# A nanobody against a bacterial LysR substrate-binding domain

The binder covers a surface where helices, strands and loops of the target meet. Aliphatic and aromatic side chains make up much of it, and polar and charged residues lie alongside them. The target is a bacterial LysR substrate-binding domain-containing protein, possibly just one domain of it. All structures and binding effects here are computational predictions, with no experimental measurements behind them.

Target sequence: MNHCIIQQRLRSMYPDLTVDLLLTDTTVDLFTERIDLAIRLGLLADSALIAQQLMQTRYFVCASPQYLKQKGHPKIPSDIENHNCLLFPLAGFRSKWRFRSSDREETEVSVQGHTIISNAIALQHCAIAGMGLALLPNWLIEDDLRDGRLVDVFSSYAVTATEFGTAAWLVYPSRAYVPLKVRVFIDFLKQVISG

Starting nanobody: QVQLVESGGGLVQAGGSLRLSCAASGFTFPVWRMEWYRQAPGKEREGVASVYYFGHGTRYADSVKGRFTISRDNAKNTVYLQMNSLKPEDTAVYYCNVLTVIGMVPKLSYWGQGTQVTVSA

Here is the predicted structure of the unmutated complex.
């Protein structure tokens, strides 16, 4: 399963409105999956879909200081094989993390762990509790990094689960007519997203 | 319909106490963080206190540390601000701010209409 399907309702504005929303980091056929729109993390390939950038994202491999004291601080990305990883159930996040050094050398590291967490807030909490290494977005954890609840384990590297220079993209079928329910939801997202 | 209802504001003498509450309802996405902000006349809105869903990482502005306590009741989706030892400079409109998330997508931010707190000398 290479994607997580999230069904959300806009009950605050249109109580009976239902939109099928897909969160993914892979290419997806919206028609085969019967999805109204998708939020895709990573790079867009050429397609007939309409795509709008929602925001840029940055990711950090994080762990609590307590975890690092007990299990050691990884020095290079390949050291991750000696650590427990807390995995988000998107294909890239779950399987391979990508690292780019200051010398522009790029390395992929296969990651594994017995803990898969489909809620980013719970993933953050488990990392703070010292359960393992987690790949987390900057906006979620910047207070934790500032306050020392989490440590940026590979601070000399750029890290991603997809492609470098990553963004979150709103993707829906190209042309002709976007149904009203989909347009209303898109407008709602643009209005409430805060960076 | 998303609703944030602040209550508990009012007029109080210096040294007194107030307890603000903000009841949140109608959210379709998980609530990540709840915060209190305030804005005094002629000043910029400033953060007062924040708390995460799991209770970690409570934060306070330096000007209120030791006097104010933020807490939340996840079952009621309500955040509280206990304000003790109030000073005239605490006079402001206090706003509830609620942050939600969609998976790994950026935070969504919702603001209440505010409740007035006035501290007389």
């Amino acid at each position: 399963m290479n994607h997580c399907i999230i069904q959300q309702r806009l009950r605050s504005m249109y109580p009976d409105l239902t939109v099928d929303l897909l969160l993914t980091d892979t290419t997806v056929d919206l028609f085969t999956e019967r999805i109204d729109l998708a939020i895709r993390l990573g790079l867009l390939a050429d397609s007939a879909l309409i795509a709008q950038q929602l925001m840029q994202t940055r990711y950090f491999v994080c762990a609590s200081p307590q975890y690092l004291k007990q299990k050691g601080h990884p020095k290079i990305p390949s050291d991750i094989e000696n650590h427990n990883c807390l995995l988000f159930p998107l294909a890239g996040f779950r399987s391979k993390w990508r690292f780019r050094s200051s010398d522009r050398e790029e390395t992929e590291v296969s990651v594994q762990g017995h803990t898969i967490i489909s809620n980013a807030i719970a993933l953050q909490h488990c990392a703070i509790a010292g359960m393992g290494l987690a790949l987390l977005p900057n906006w979620l954890i910047e207070d934790d990094l500032r306050d020392g609840r989490l440590v940026d384990v590979f601070s000399s590297y750029a890290v991603t689960a997809t492609e470098f220079g990553t963004a979150a993209w709103l993707v829906y079928p190209s042309r002709a007519y976007v149904p009203l329910k989909v347009r209303v939801f898109i407008d709602f997202l643009k209005q409430v997203i805060s960076g | 319909q998303v609703q944030l209802v602040e209550s508990g504001g009012g007029l109080v003498q210096a040294g007194g106490s107030l307890r603000l509450s903000c009841a949140a309802s109608g959210f379709t996405f998980p609530v990540w963080r709840m915060e209190w902000y305030r804005q005094a006349p002629g000043k910029e809105r400033e953060g007062v206190a924040s708390v995460y869903y799991f209770g970690h990482g409570t934060r306070y502005a330096d000007s209120v540390k030791g006097r104010f306590t933020i807490s939340r009741d996840n079952a009621k989706n309500t955040v509280y601000l206990q304000m003790n030892s109030l000073k005239p400079e605490d006079t402001a409109v206090y706003y509830c701010n609620v942050l939600t998330v969609i998976g790994m997508v950026p935070k969504l931010s919702y603001w209440g209409q505010g409740t007035q707190v006035t501290v007389s000398a």

Numbering is sequential along each chain and follows no antibody scheme. Every replacement is in the binder, and each trial is compared with the parent sequence, the best design up to that point.

## CDR3 and the edge of CDR1

Trial 1 makes Val105Pro in CDR3, where valine rests against target Ile39. The replacement is predicted to be deleterious, and the model cannot place the variant reliably. Proline restricts the backbone and lacks an amide hydrogen, either of which may disturb the loop.

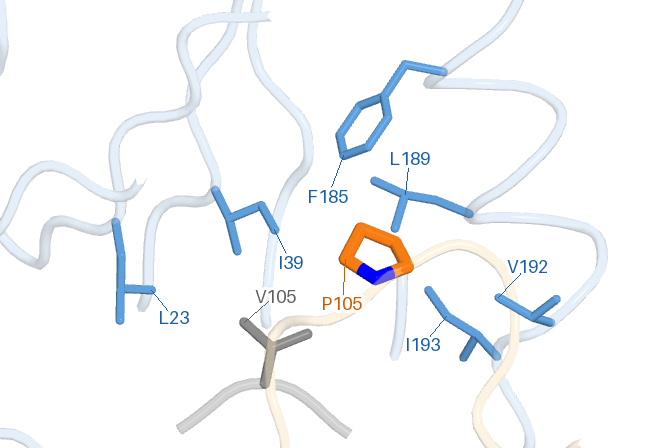
Val105Pro, with the old side chain in gray, the new one in orange, and target residues including Leu23, Ile39 and Leu189 in blue. Here and below, any dashes link polar atoms that lie close in one sampled model; some don't hold up in repeat predictions, and the text doesn't count them.

In trial 2, Leu108Val shortens a CDR3 side chain that lies against target Val192. The result is a predicted loss, with no dependable pose. Valine may be too short to reach this nonpolar patch.

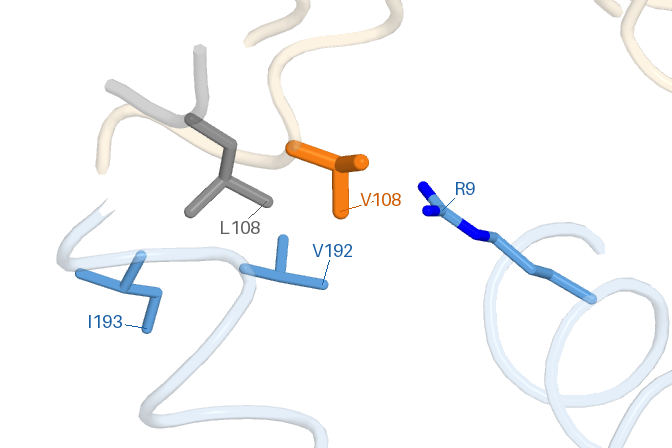
Leu108Val with target Arg9, Val192 and Ile193.

Trial 3, Thr28Glu, alters a CDR1 residue that only grazes target Arg9 and Arg11. It is predicted to be neutral and is not kept. The glutamate finds no lasting partner despite the nearby arginines, perhaps because it stays in solvent.

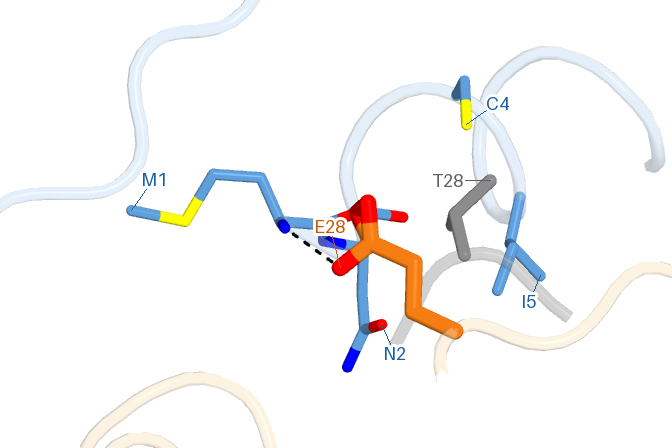
Thr28Glu with target Met1, Asn2, Cys4 and Ile5.

Phe29Tyr, in trial 4, adds a hydroxyl to a CDR1 ring that contacts target Gln8. Predicted binding is about the same, so the parent sequence stays. The pose shifts, bringing Tyr29 against target Asn2 and binder Phe27 and Tyr110 against target Ile5. This edge seems able to trade contacts without net benefit.

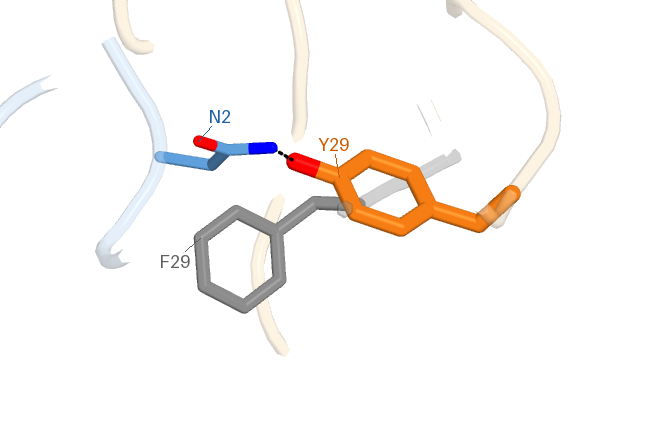
Phe29Tyr with target Asn2.

Trial 5 returns to the valine beside target Ile39 with Val105Asp. By the model, this variant is less likely to bind, and its placement is uncertain. Burying a charge against isoleucine is probably costly, and both aspartate and proline may spoil a close nonpolar fit.

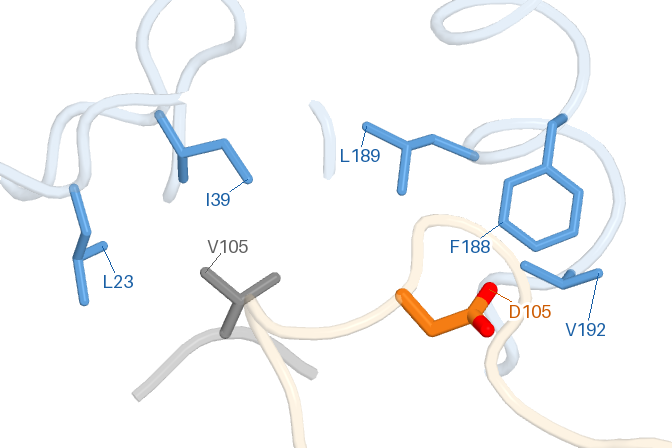
Val105Asp with target Leu23, Ile39, Phe188 and Leu189.

In trial 6, Ile102Gly removes a CDR3 side chain that meets target Leu21. A predicted loss follows, and no reliable complex emerges. Glycine likely gives up hydrophobic contact while loosening the loop.

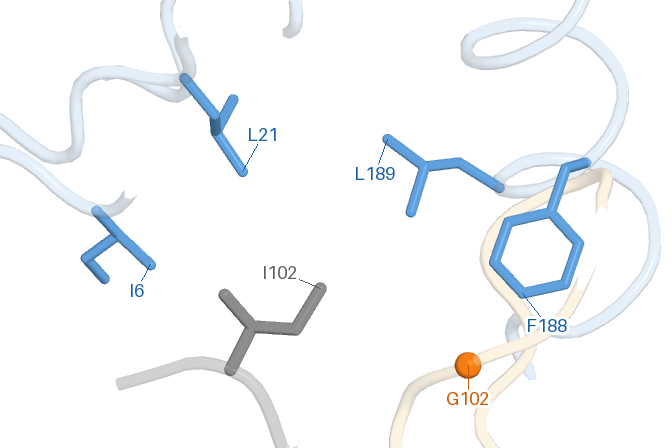
Ile102Gly with target Ile6, Leu21, Phe188 and Leu189.

## The helical face around target Ile121 and Asp143

Trial 7 makes Tyr52Glu in CDR2, where tyrosine lies against target Asp143 and hydrogen-bonds to it. The predicted gain is large, and the variant becomes the parent sequence. Glu52 hydrogen-bonds to target Gln124, and binder His56 gains a hydrogen bond to target His125. These bonds may outweigh the repulsion from target Asp143 and Asp144, both close to the new carboxylate. Charge alone would have suggested the opposite result.

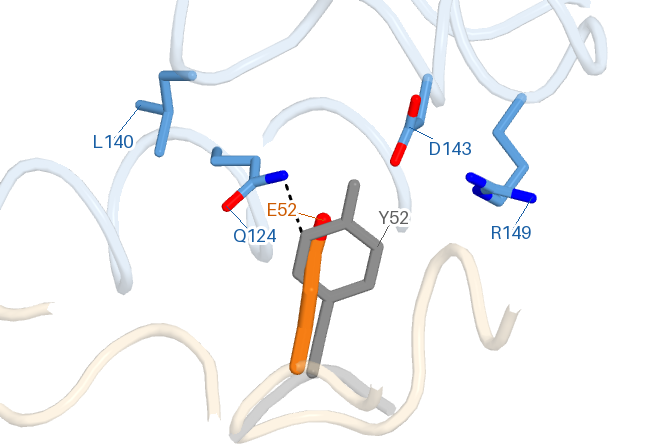
Tyr52Glu with target Gln124, Leu140, Asp143 and Arg149.

Trial 8 combines Pro30Met/Phe54Asn/Tyr110Phe, one in each CDR. Phe54 sits against target Ile121 and His125, while Pro30 brushes target Asn119 and Ile121, and Tyr110 brushes target Phe188. The set is predicted to be strongly deleterious and yields no trustworthy pose. Losing the Phe54 ring is a plausible cause, but the replacements cannot be separated here.

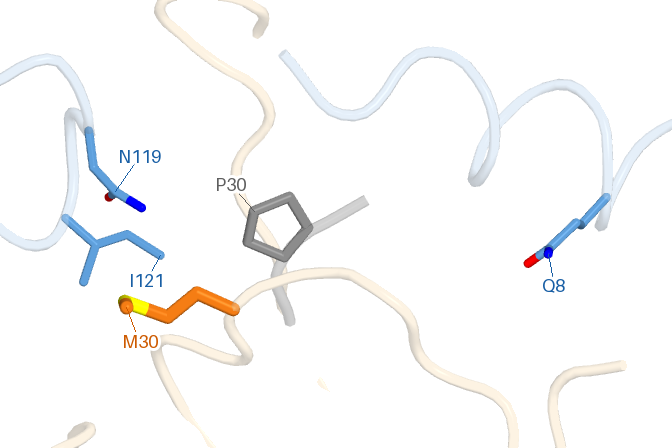
Pro30Met with target Gln8, Asn119 and Ile121.

Trial 9 is Glu52Leu/Phe54His/Met104Glu. Glu52 bonds to target Gln124, and Phe54 covers target Ile121 and His125. In CDR3, Met104 nestles among target Phe88, Phe93 and Pro137 and has a backbone hydrogen bond to target Trp139. The variant is far less likely to bind, by the model, which cannot settle on a pose. Leucine cannot keep the side-chain hydrogen bond and glutamate brings charge to a hydrophobic pocket, so several costs may add up.

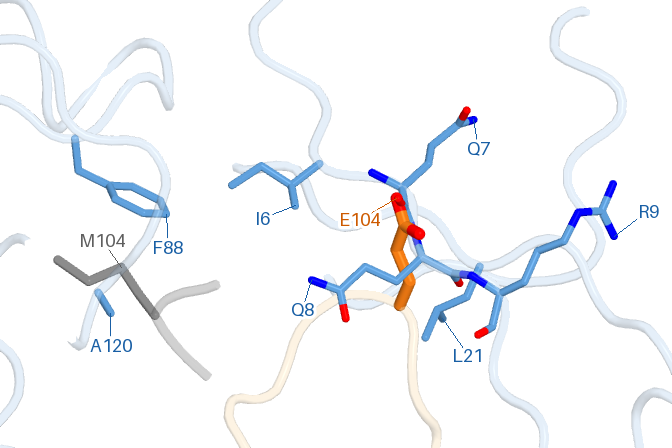
Met104Glu with target Arg9, Leu21, Phe88 and Ala120.

In trial 10, Thr28Phe/Val31Ile/Val101Gln changes two CDR1 residues in faint contact with target Arg9 and Ile121, respectively, and a CDR3 valine set against target Ile121 and Trp139. The outcome is a large predicted loss, with no well-defined complex. A polar amide may suit the site of Val101 poorly, although the CDR1 changes could also contribute.

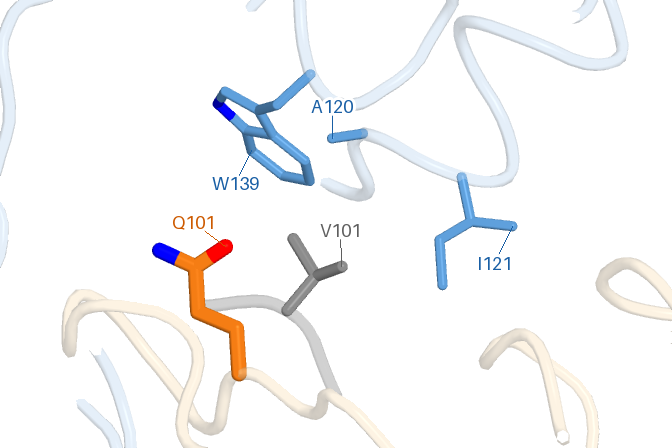
Val101Gln with target Ala120, Ile121 and Trp139.

## CDR3 and the pocket at target Phe88

Trial 11, Pro106Gly, replaces a CDR3 proline that leans on target Met55. It is predicted to be beneficial and joins Glu52 in the parent sequence. Gly106 only skims target Met55 and Trp139, but binder Met104 gains a backbone hydrogen bond to target Tyr59 and contacts with target Ala120 and Leu123. A freer backbone probably lets the methionine settle more fully into its pocket.

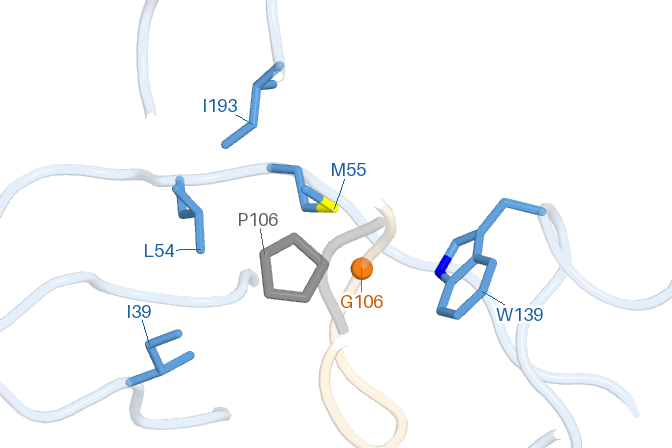
Pro106Gly with target Ile39, Met55, Trp139 and Ile193.

Trial 12 makes Met104Tyr, at a residue now surrounded by target Phe88, Phe93, Ala120, Leu123, Leu136 and Pro137. The prediction hardly changes, and methionine is retained. Tyrosine occupies much the same pocket and hydrogen-bonds to the backbone of target Leu135, while binder Trp32 swaps its contact with target Trp139 for a hydrogen bond to target Gln124. Binder Ile102 loses target Ile39, and binder Val105 loses a backbone bond to target Thr57. The gains and losses appear to cancel.

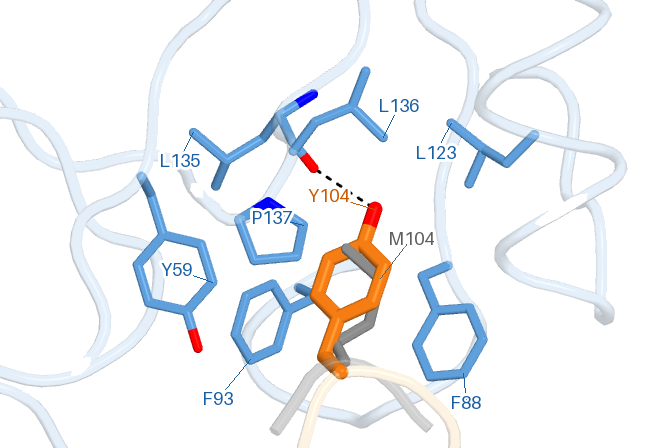
Met104Tyr with target Tyr59, Phe88, Phe93, Leu135 and Pro137.

## Contacts spanning the target's helices and strands

Trial 13 combines Phe54Trp/Val105Thr/Lys107Gly. Phe54 meets target Ile121 and His125, and Lys107 lies along target Trp139. Val105 contacts target Leu23, Ile39, Leu41 and Ala168, with its backbone bonded to target Thr57. The predicted loss is large. In a shifted pose, Trp54 keeps both neighbours and adds a hydrogen bond to the backbone of target Ile121, but Thr105 retains only target Leu41 and Gly107 has no stable partner. The hydrogen bonds from binder Glu52 and His56 also disappear. The damage seems widely spread and cannot be assigned to one replacement.

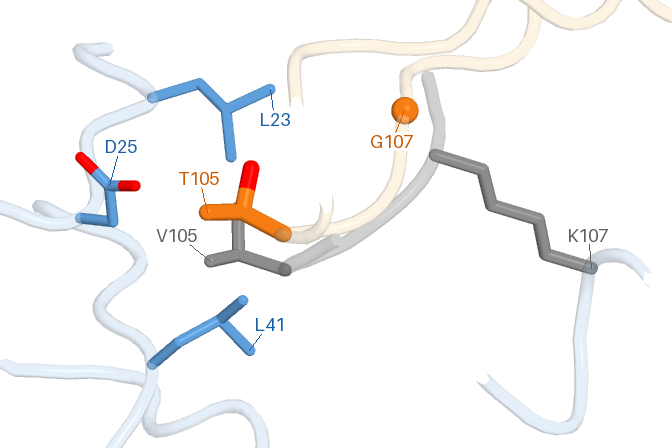
Val105Thr/Lys107Gly with target Leu23, Asp25 and Leu41.

In trial 14, Val31Tyr enlarges a CDR1 residue that just reaches target Ile121. It is predicted to be strongly deleterious, and the model finds no convincing placement. There may be no room for a ring here, since light contact need not mean free space.

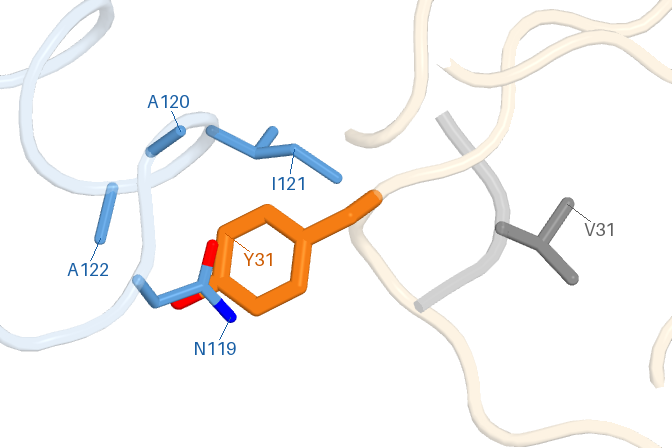
Val31Tyr with target Asn119, Ala120, Ile121 and Ala122.

Trial 15 makes Val101Asp/Ile102Val/Ser109Tyr in CDR3. Val101 contacts target Ile121 and Trp139, Ile102 contacts target Ile39, and Ser109 grazes target Val192. The variant is less likely to bind, by the model. Asp101 keeps target Trp139 and forms a salt bridge with target Arg9, while Tyr109 adds a backbone hydrogen bond to target Val192 and touches target Gly195. However, position 101 loses target Ile121, and neither Val102 nor Val105 holds target Ile39. The new polar bonds apparently do not repay the lost hydrophobic contact.

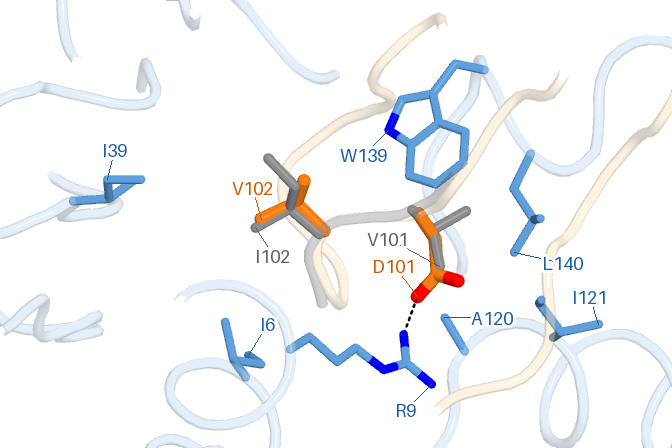
Val101Asp/Ile102Val with target Ile6, Arg9, Ile39, Ile121 and Trp139.

Trial 16, Phe54Ser, changes only the CDR2 ring that covers target Ile121 and His125. A large predicted loss results. Serine hydrogen-bonds to target His125 but no longer reaches target Ile121. Binder His56 loses its own bond to that histidine, and CDR3 loses contacts with target Ile39 and Leu123. A small polar group seems a poor substitute for the fit of the phenyl ring.

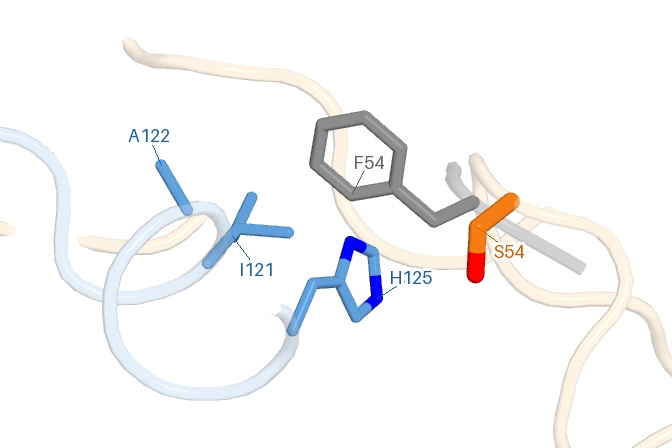
Phe54Ser with target Ile121, Ala122 and His125.

Trial 17 is Phe29Pro/Gly103Asp/Leu108Ile. In CDR1, Phe29 contacts target Gln8 and Leu21. In CDR3, Gly103 lightly touches target Leu23, Phe88, Ala120 and Trp139, and Leu108 rests on target Leu189, Val192 and Ile193. The combination is predicted to be beneficial and is carried forward. The pose shifts, and Asp103 fits against target Phe88, Asn119 and Ala120, hydrogen-bonding to the alanine's backbone. Ile108 keeps the same partners, whereas Pro29 has no persistent contact. Binder Lys107 gains a backbone bond to target Ser194, while binder Met104 gives up some pocket contacts. Asp103 may supply a useful anchor, but no variant isolates its contribution.

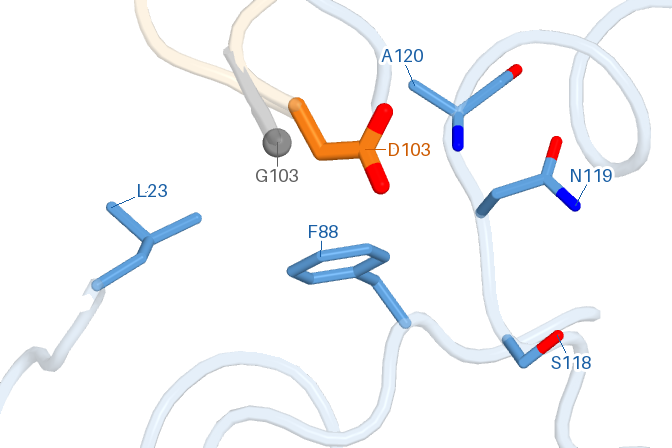
Gly103Asp with target Leu23, Phe88, Ser118, Asn119 and Ala120.

## The whole interface

The best design comes from trial 17 and carries Phe29Pro/Tyr52Glu/Gly103Asp/Pro106Gly/Leu108Ile. By the model, it is far more likely to bind than the starting nanobody, and its interface is predicted with confidence.

Final nanobody: QVQLVESGGGLVQAGGSLRLSCAASGFTPPVWRMEWYRQAPGKEREGVASVEYFGHGTRYADSVKGRFTISRDNAKNTVYLQMNSLKPEDTAVYYCNVLTVIDMVGKISYWGQGTQVTVSA

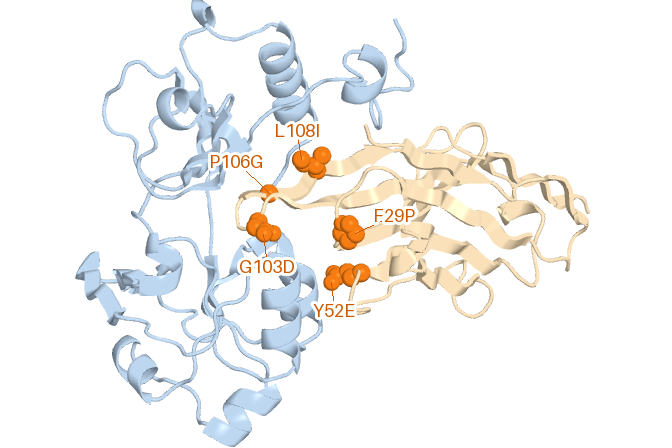
The whole complex, with the target in pale blue, the binder in pale orange, and side chains that differ from the start as orange spheres.

On the helical face, the predictions favor nonpolar cover for target Ile121, His125 and Trp139, shared among binder Trp32, Phe54 and Val101. Polar contacts border this patch: binder Glu52 and His56 hydrogen-bond to target Gln124 and His125, and binder Arg33 and Arg59 form salt bridges with target Asp143.

In CDR3, they favor aliphatic side chains at 102 and 105 against target Ile39, methionine or tyrosine at 104 beside target Phe88 and Phe93, and leucine or isoleucine at 108 against target Val192. Glycine is preferred to proline at 106, and aspartate suits 103 in the combination tried.

The predictions argue against serine at 54, a bulky ring at 31, cutting 102 back to glycine or 108 to valine, and proline or aspartate at 105. Polar residues at 101 and glutamate at 104 also look unfavorable, though they appear only alongside other replacements. Overall, the model favors new hydrogen bonds where the main hydrophobic contacts stay in place.